Fitting a nanobody to a Flavobacteriaceae cupin domain

How can one binder surface suit greasy side chains, opposite charges and exposed backbone all at once? This site on a cupin domain-containing protein from Flavobacteriaceae presents all three across its strands and loops. The binder is a 113-residue nanobody. All structures and outcomes here are computed predictions, and experiments might show something different.

Target sequence: MNKNSITDIPIKGLNVTKIFTTDSTETLLISLEKGETFPTHTSPKTTLLVVLEGKIDFHIENKIVTLAKHQCYSFEKNIEHYVTAHKNSRFLIIR

Starting nanobody: DVQLQASGGGSVQAGGSLRLSCVASQNLSDDAVVGWYRQVPGSQRERVALIWEDIIFYAGSVEGRFTISRDNAKNSIYLQMNNLKPEDSAVYYCRAQDGGDYWGQGTQVTVSS

Folding the sequences together gives this model.
């Protein structure tokens, strides 16, 4: 088990960090600078998004879900989505 | 443990090019997060470029000039740096996250005007 700090990398542009991985699941830490975009992609698995700090818009299926600190949102695999940041943000992707 | 060996740094005049290479001691999975970071003394490491799945991202200061690529057959990660500027001078570190978090030892890039 490794100790990690989510704030070791400053929020600049887009960063993706794998903080936990097993054979069946992974947890990614995403940092996204205010005004940046996490480009359109899909997840191969049903996914939980958890906002740790900041505020993001989650764009999926022609709708926008705004998420602030400590809010969660789940979505199904293979659906295109992208993320924009209202302010410097960190969020988890658990899948 | 995976070991990353970075190379390809050196001195070049502004407007020149360099190609950085990073060789992993073991195969990296297709979904590894790989990237290049740089650091000047007294500053935090900054992300220069990142590959994750089908996403490639560049710092705004290098977009259009730098190209990150990956050759899984050679366990290698590359950074092609074109139109180099003095502000690109830094130690460049490769990083790979694939079950663990691994950093190369760094390679110095020096761009003179």

Residues are numbered sequentially along each chain, with no antibody numbering scheme. Each step makes substitutions in the working design, the best so far, and is compared with it.

1. Does L50F+F57L weaken or strengthen the binder's association with the target? Prediction: It weakens it. In the binder's CDR2, Leu50 rests against target Val16, and Phe57 covers target Gly13 and Leu14. The variant cannot be placed reliably, but since the exchange keeps both positions hydrophobic, shape probably matters.

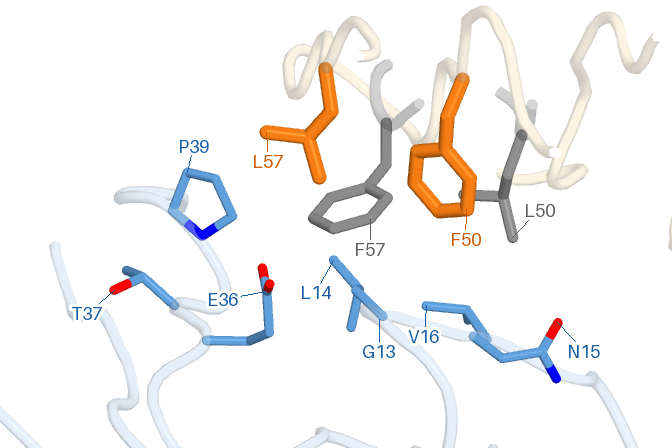
L50F and F57L near target Gly13, Leu14 and Val16, with old side chains gray, new ones orange and target residues blue. Dashes in these pictures mark polar contacts in a single prediction; the discussion ignores those that don't recur across predictions.

2. Would you expect L50P+I55M to loosen the binder's hold? Prediction: Yes, it loosens greatly, and no dependable pose emerges. Binder Ile55 ordinarily nestles against target Phe38, Pro39 and His41. Methionine may fit there less well, or proline may distort the backbone at position 50.

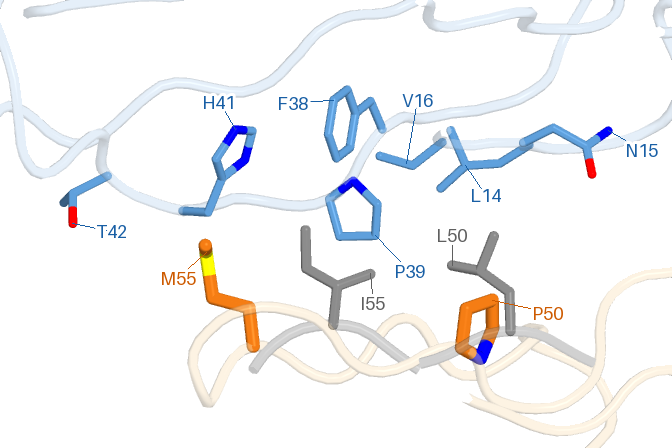
L50P and I55M with target Val16, Phe38, Pro39 and His41.

3. If the binder carried D31F+F57W+Q97N, would binding get stronger? Prediction: No, it would weaken sharply. Binder Asp31, in CDR1, forms a salt bridge with target Lys18, which phenylalanine cannot do. With three simultaneous changes and an uncertain pose, however, no single cause can be identified.

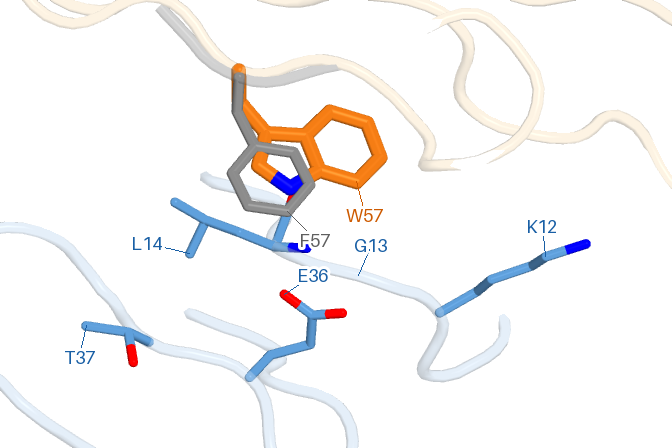
F57W, overlaid on the earlier design's pose, near target Gly13, Leu14 and Glu36.

4. Might D54Q+Q97N be expected to bind more poorly? Prediction: No; it should bind better, and it becomes the working design. Where binder Asp54 only grazes target His41, the longer, neutral Gln54 lies against it and hydrogen-bonds to target Thr42. In CDR3, Asn97 keeps the contact with target Thr17 and the bond to the Lys18 backbone, and adds packing against that lysine. Binder Arg95 also gains a bond to target Thr17. Either substitution could be responsible.

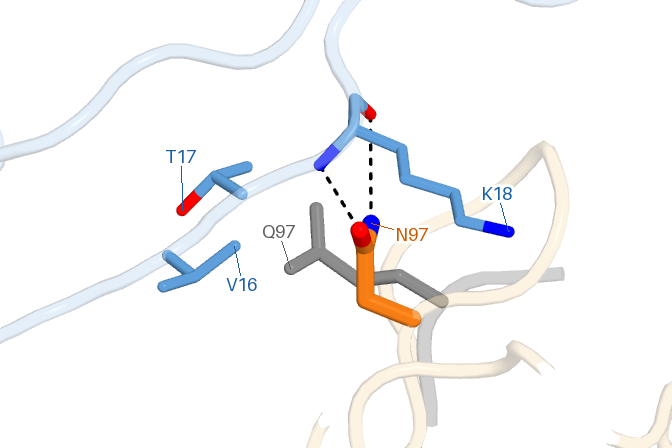
Q97N beside target Val16, Thr17 and Lys18.

5. How does predicted affinity change with I55K+N97Q? Prediction: It falls. The variant's placement is unclear. Lysine brings a charge to the largely nonpolar patch around target Phe38 and Pro39, a plausible cost, though restoring glutamine at binder position 97 may contribute.

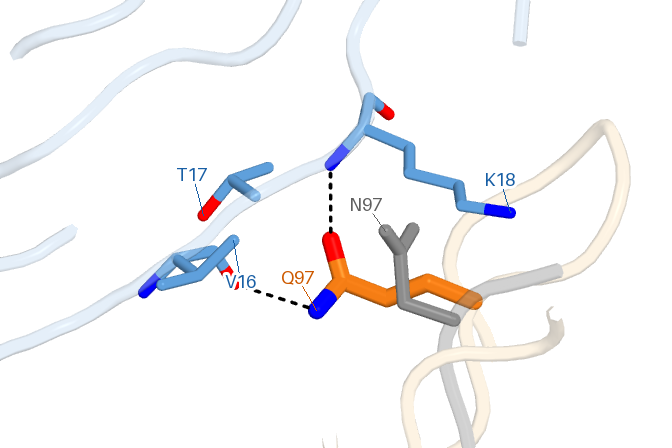
N97Q beside target Val16, Thr17 and Lys18.

6. Does W52Y+N97L weaken or strengthen the association? Prediction: It weakens it severely, leaving no trustworthy pose. Binder Trp52, in CDR2, spans target Val16, Leu28, Phe38 and His41. Tyrosine offers less ring surface, and a leucine side chain at 97 cannot hydrogen-bond to the target backbone, so both may hurt.

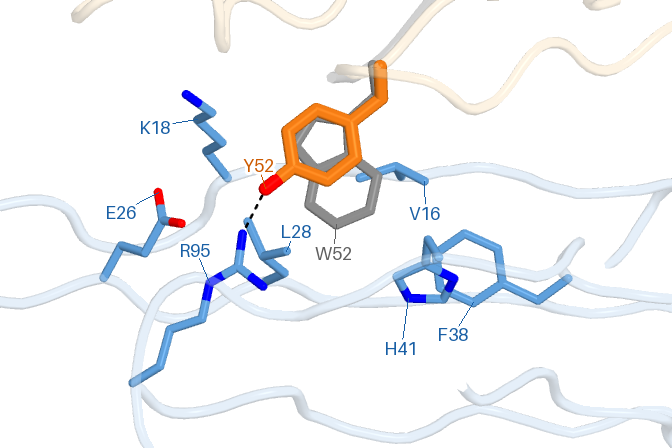
W52Y among target Val16, Leu28, Phe38 and His41.

7. Would you expect D31E+F57Y to loosen the hold? Prediction: No, the hold is about unchanged, and the working design stays. Binder Glu31 keeps a backbone hydrogen bond to target Lys18 but loses the salt bridge. Binder Tyr57 still covers target Gly13 and Leu14, though no longer Pro39. Neither lost contact seems essential.

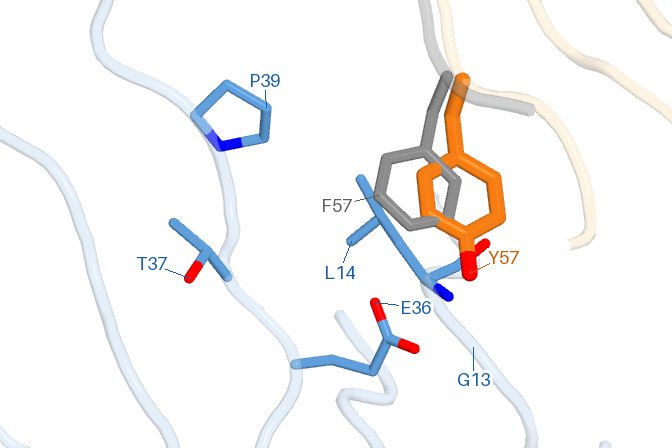
F57Y near target Gly13, Leu14 and Pro39.

8. If the binder carried E53Q+I55W+F57W, would binding get stronger? Prediction: No, it would become much weaker. Neutralizing binder Glu53, in CDR2, removes the charge that pairs with target Arg95, and two new tryptophans close together may crowd the interface. There is no reliable structure to test either idea.

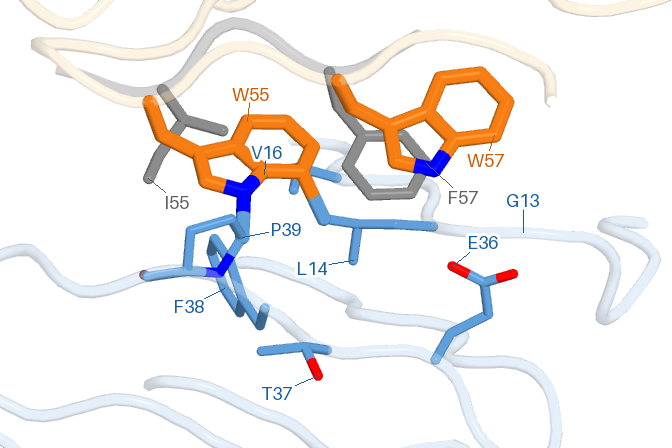
I55W and F57W with target Leu14, Phe38 and Pro39.

9. Might L50Q+R95P bind more poorly? Prediction: Yes, poorer binding is expected. Binder Gln50 trades nonpolar contact with target Val16 for hydrogen bonds to its backbone and to Asn15, while framework Tyr37 loses its own bond to that asparagine. In CDR3, Pro95 gives up the bond to target Thr17. The new polar contacts apparently fail to repay these losses, and proline may also strain the backbone.

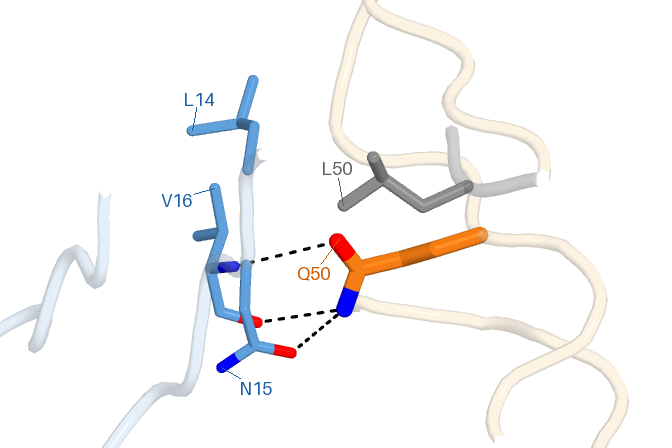
L50Q facing target Leu14, Asn15 and Val16.

10. What happens to predicted affinity with L50I+E53G+F57L? Prediction: It falls steeply, and the binder's position is unresolved. Glycine cannot form the salt bridge to target Arg95, and leucine removes the flat ring over target Gly13 and Leu14. F57L also appears in step 1, suggesting that position 57 prefers an aromatic residue.

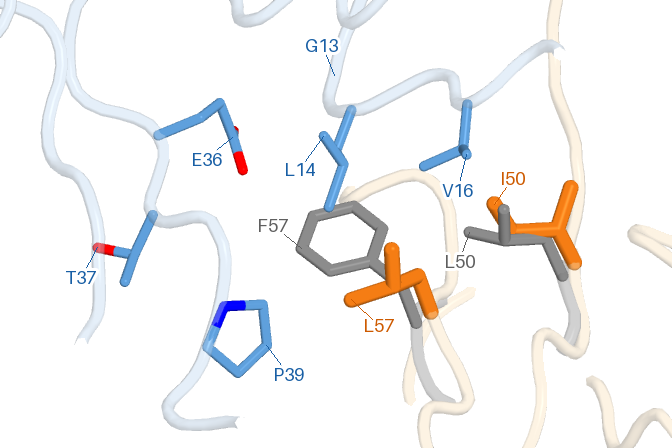
L50I and F57L near target Gly13, Leu14 and Val16.

11. Does I55V+G100I weaken or strengthen the association? Prediction: It strengthens it, and both substitutions are carried forward. The binder's smaller Val55 still reaches target Phe38, Pro39 and His41, while Ile100 in CDR3, like the glycine before it, makes no lasting contact. Binder Leu50 gains contact with target Leu14, but the contacts do not clearly explain the improvement.

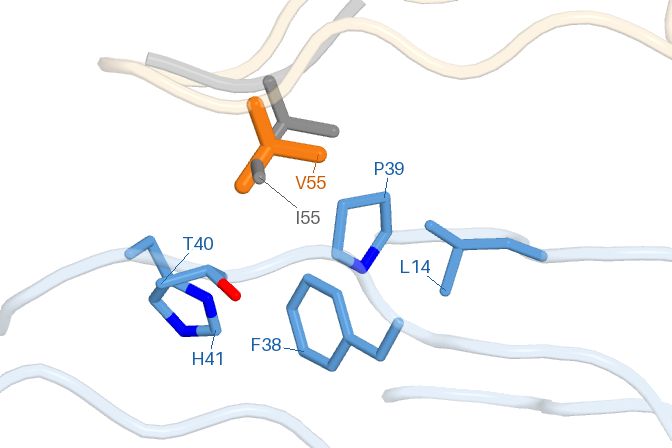
I55V beside target Phe38, Pro39 and His41.

12. Would you expect Q54D+N97T to loosen the hold? Prediction: Yes, it loosens. Binder Thr97 preserves asparagine's contacts, whereas Asp54 loses glutamine's packing against target His41 and its hydrogen bonds to Thr42. Neighboring binder Val55 also parts from target Phe38 and Pro39. Despite some gains elsewhere, this points to position 54 as the likelier cause.

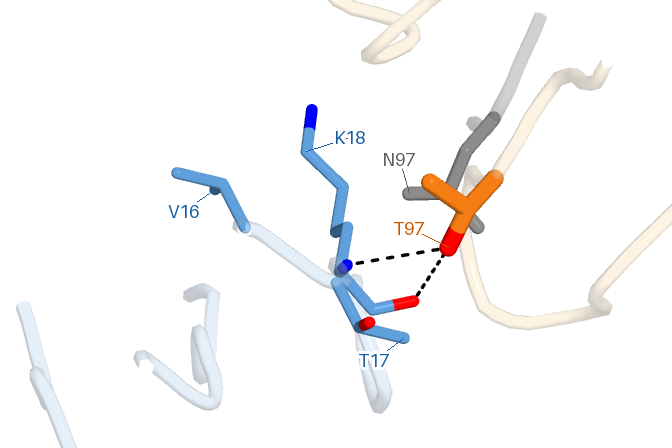
N97T with target Val16, Thr17 and Lys18.

13. If the binder carried D31E+D98E+D101F, would binding get stronger? Prediction: No, it would weaken instead. In CDR3, Phe101 gains contact with target Met1 and Thr17, and Glu98 only skims the surface. Binder Arg95 loses its bond to that threonine and Asn97 its packing there, so the new ring may displace useful contacts. Binder Glu31 again lacks the salt bridge, a loss tolerated in step 7.

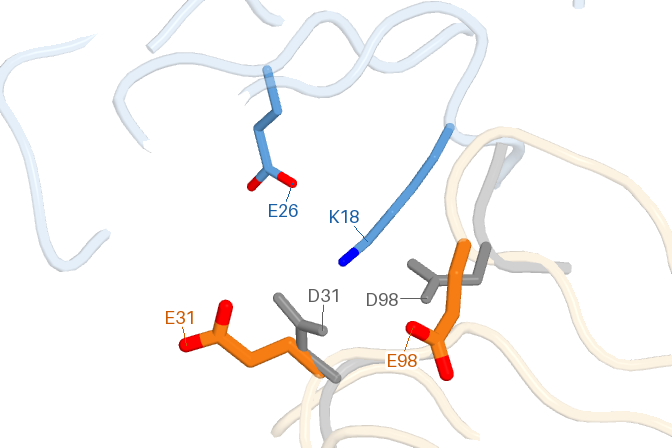
D31E and D98E with target Lys18 and Glu26.

14. Might D31F+Q54D+F57W bind more poorly? Prediction: Yes, far poorer binding is expected. No convincing pose is available, but step 12 suggests that binder Asp54 forfeits the bonds to target Thr42. The other two substitutions also occur together in step 3, and their separate effects remain unclear.

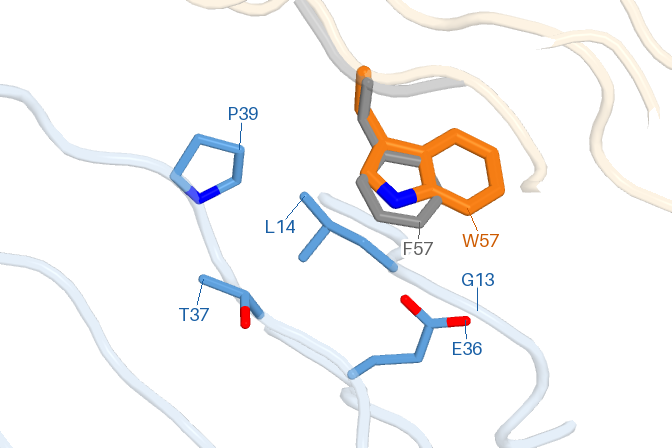
F57W, overlaid on the earlier design's pose, with target Gly13, Leu14 and Pro39.

15. How does predicted affinity respond to L50M+F57W+G99V? Prediction: It rises, and all three join the working design. The binder's flexible Met50 extends along target Leu14, Asn15 and Val16, where leucine meets only Leu14. Binder Trp57 keeps a ring over target Gly13 and Leu14 and adds a hydrogen bond to Glu36. In CDR3, Val99 replaces a scarcely engaged glycine, bonding backbone to backbone with target Lys18 and touching Lys18 through Thr21. Tryptophan at 57 is evidently acceptable in this company, although the credit cannot be divided.

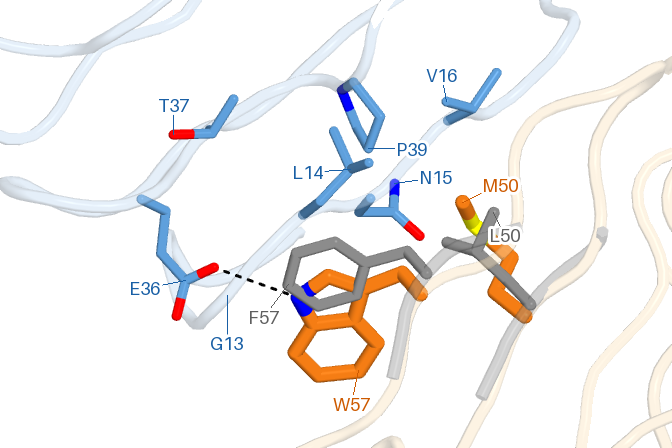
L50M and F57W with target Leu14, Asn15, Val16 and Glu36.

16. Does W52Y+E53D+D98Q weaken or strengthen the association? Prediction: It weakens it greatly. Binder Tyr52 hydrogen-bonds to target Arg95 but loses tryptophan's contacts with Phe38 and His41. Two salt bridges also disappear: the shorter Asp53 no longer reaches target Arg95, and neutral Gln98 leaves target Lys18. Lost packing and lost charge pairing probably both count.

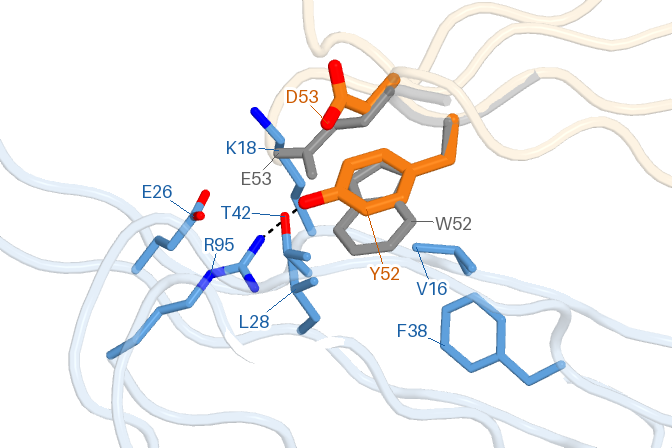
W52Y and E53D among target Val16, Leu28, Phe38 and Arg95.

17. Would you expect V33F+Q54D+N97F to loosen the hold? Prediction: Yes, by a large margin, with no well-defined complex. Binder Val33, in CDR1, sits against target Val16, and binder Asn97 bonds to the target's Lys18 backbone. Phenylalanines may be too bulky this close to the strand, and Asp54 could add to the cost.

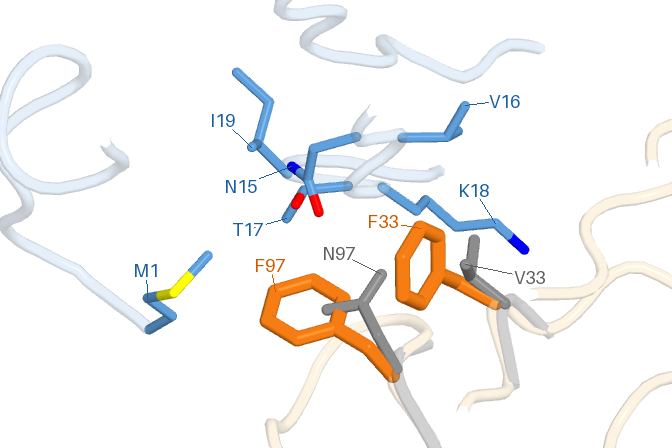
V33F and N97F, overlaid on the earlier design's pose, near target Val16, Thr17 and Lys18.

18. If the binder carried D31V+W52Y+V99L, would binding get stronger? Prediction: No, it would be far weaker. Binder Leu99 retains valine's contacts, Val31 loses the salt bridge to target Lys18, and Tyr52 again misses target His41. Every variant containing W52Y has a large predicted loss, making it the leading suspect, though it is never tested alone.

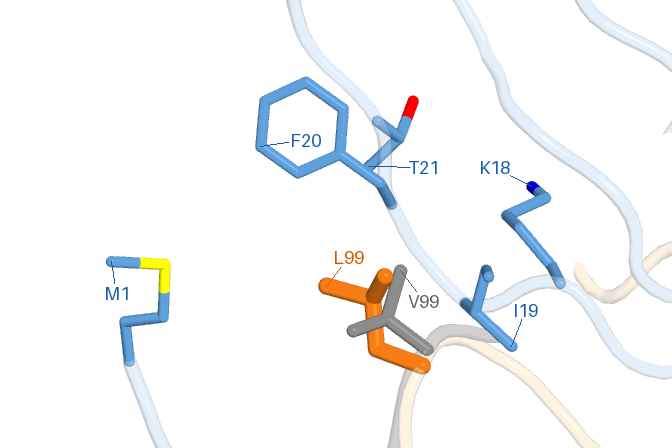
V99L beside target Lys18, Ile19, Phe20 and Thr21.

19. Might S29G+D31I+V99A bind more poorly? Prediction: No; it should bind better, and all three are kept. In CDR1, neither Gly29 nor Ile31 holds a steady contact, so Asp31's salt bridge is gone, but so is its unfavorable closeness to target Glu26. Binder Ala32 now meets target Lys18. Binder Ala99 sheds valine's packing yet keeps the backbone bond to that lysine. Relief of charge repulsion may help, but the contacts explain the gain only partly.

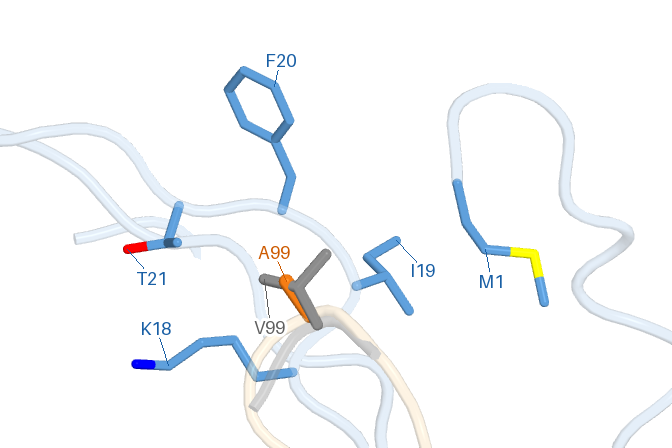
V99A beside target Lys18, Ile19, Phe20 and Thr21.

The design from step 19 is the best overall, with a confidently modelled interface and far better predicted binding than the starting nanobody. It carries S29G+D31I+L50M+D54Q+I55V+F57W+Q97N+G99A+G100I.

Final sequence: DVQLQASGGGSVQAGGSLRLSCVASQNLGDIAVVGWYRQVPGSQRERVAMIWEQVIWYAGSVEGRFTISRDNAKNSIYLQMNNLKPEDSAVYYCRANDAIDYWGQGTQVTVSS

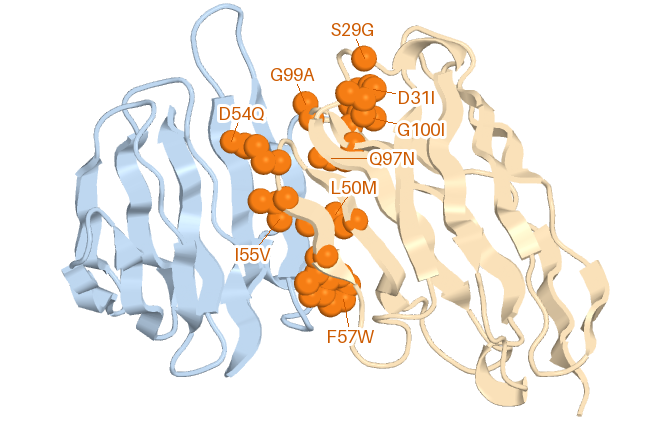
The whole final complex, with the target pale blue, the binder pale orange and side chains that differ from the start as orange spheres.

What does this target want from a binder? The predictions favor a closely fitted hydrophobic CDR2. Binder Trp52 spans target Val16, Leu28, Phe38 and His41, with a compact valine at 55 against target Phe38, Pro39 and His41. A flexible methionine at 50 follows target Leu14 through Val16, and an aromatic ring at 57 covers target Gly13 and Leu14. Beside these, polar side chains seem to need reach: glutamate at 53 for target Arg95, and glutamine at 54 for target Thr42.

Along the target strand from Leu14 to Lys18, the predictions favor hydrogen bonding, supplied by binder Arg47, Arg95, Asn97 and the backbone of residue 99, where alanine is enough. Binder Asp98 pairs with target Lys18, and an acid at 31 appears dispensable.

The predictions disfavor variants with tyrosine at 52, aspartate at 54, leucine at 57, lysine or a larger hydrophobe at 55, proline at 50 or 95, or bulky hydrophobes at 33 and 97. Because every step combines substitutions, these preferences are inferences, and a residue that appears in several poor variants may still suit a different set of neighbors.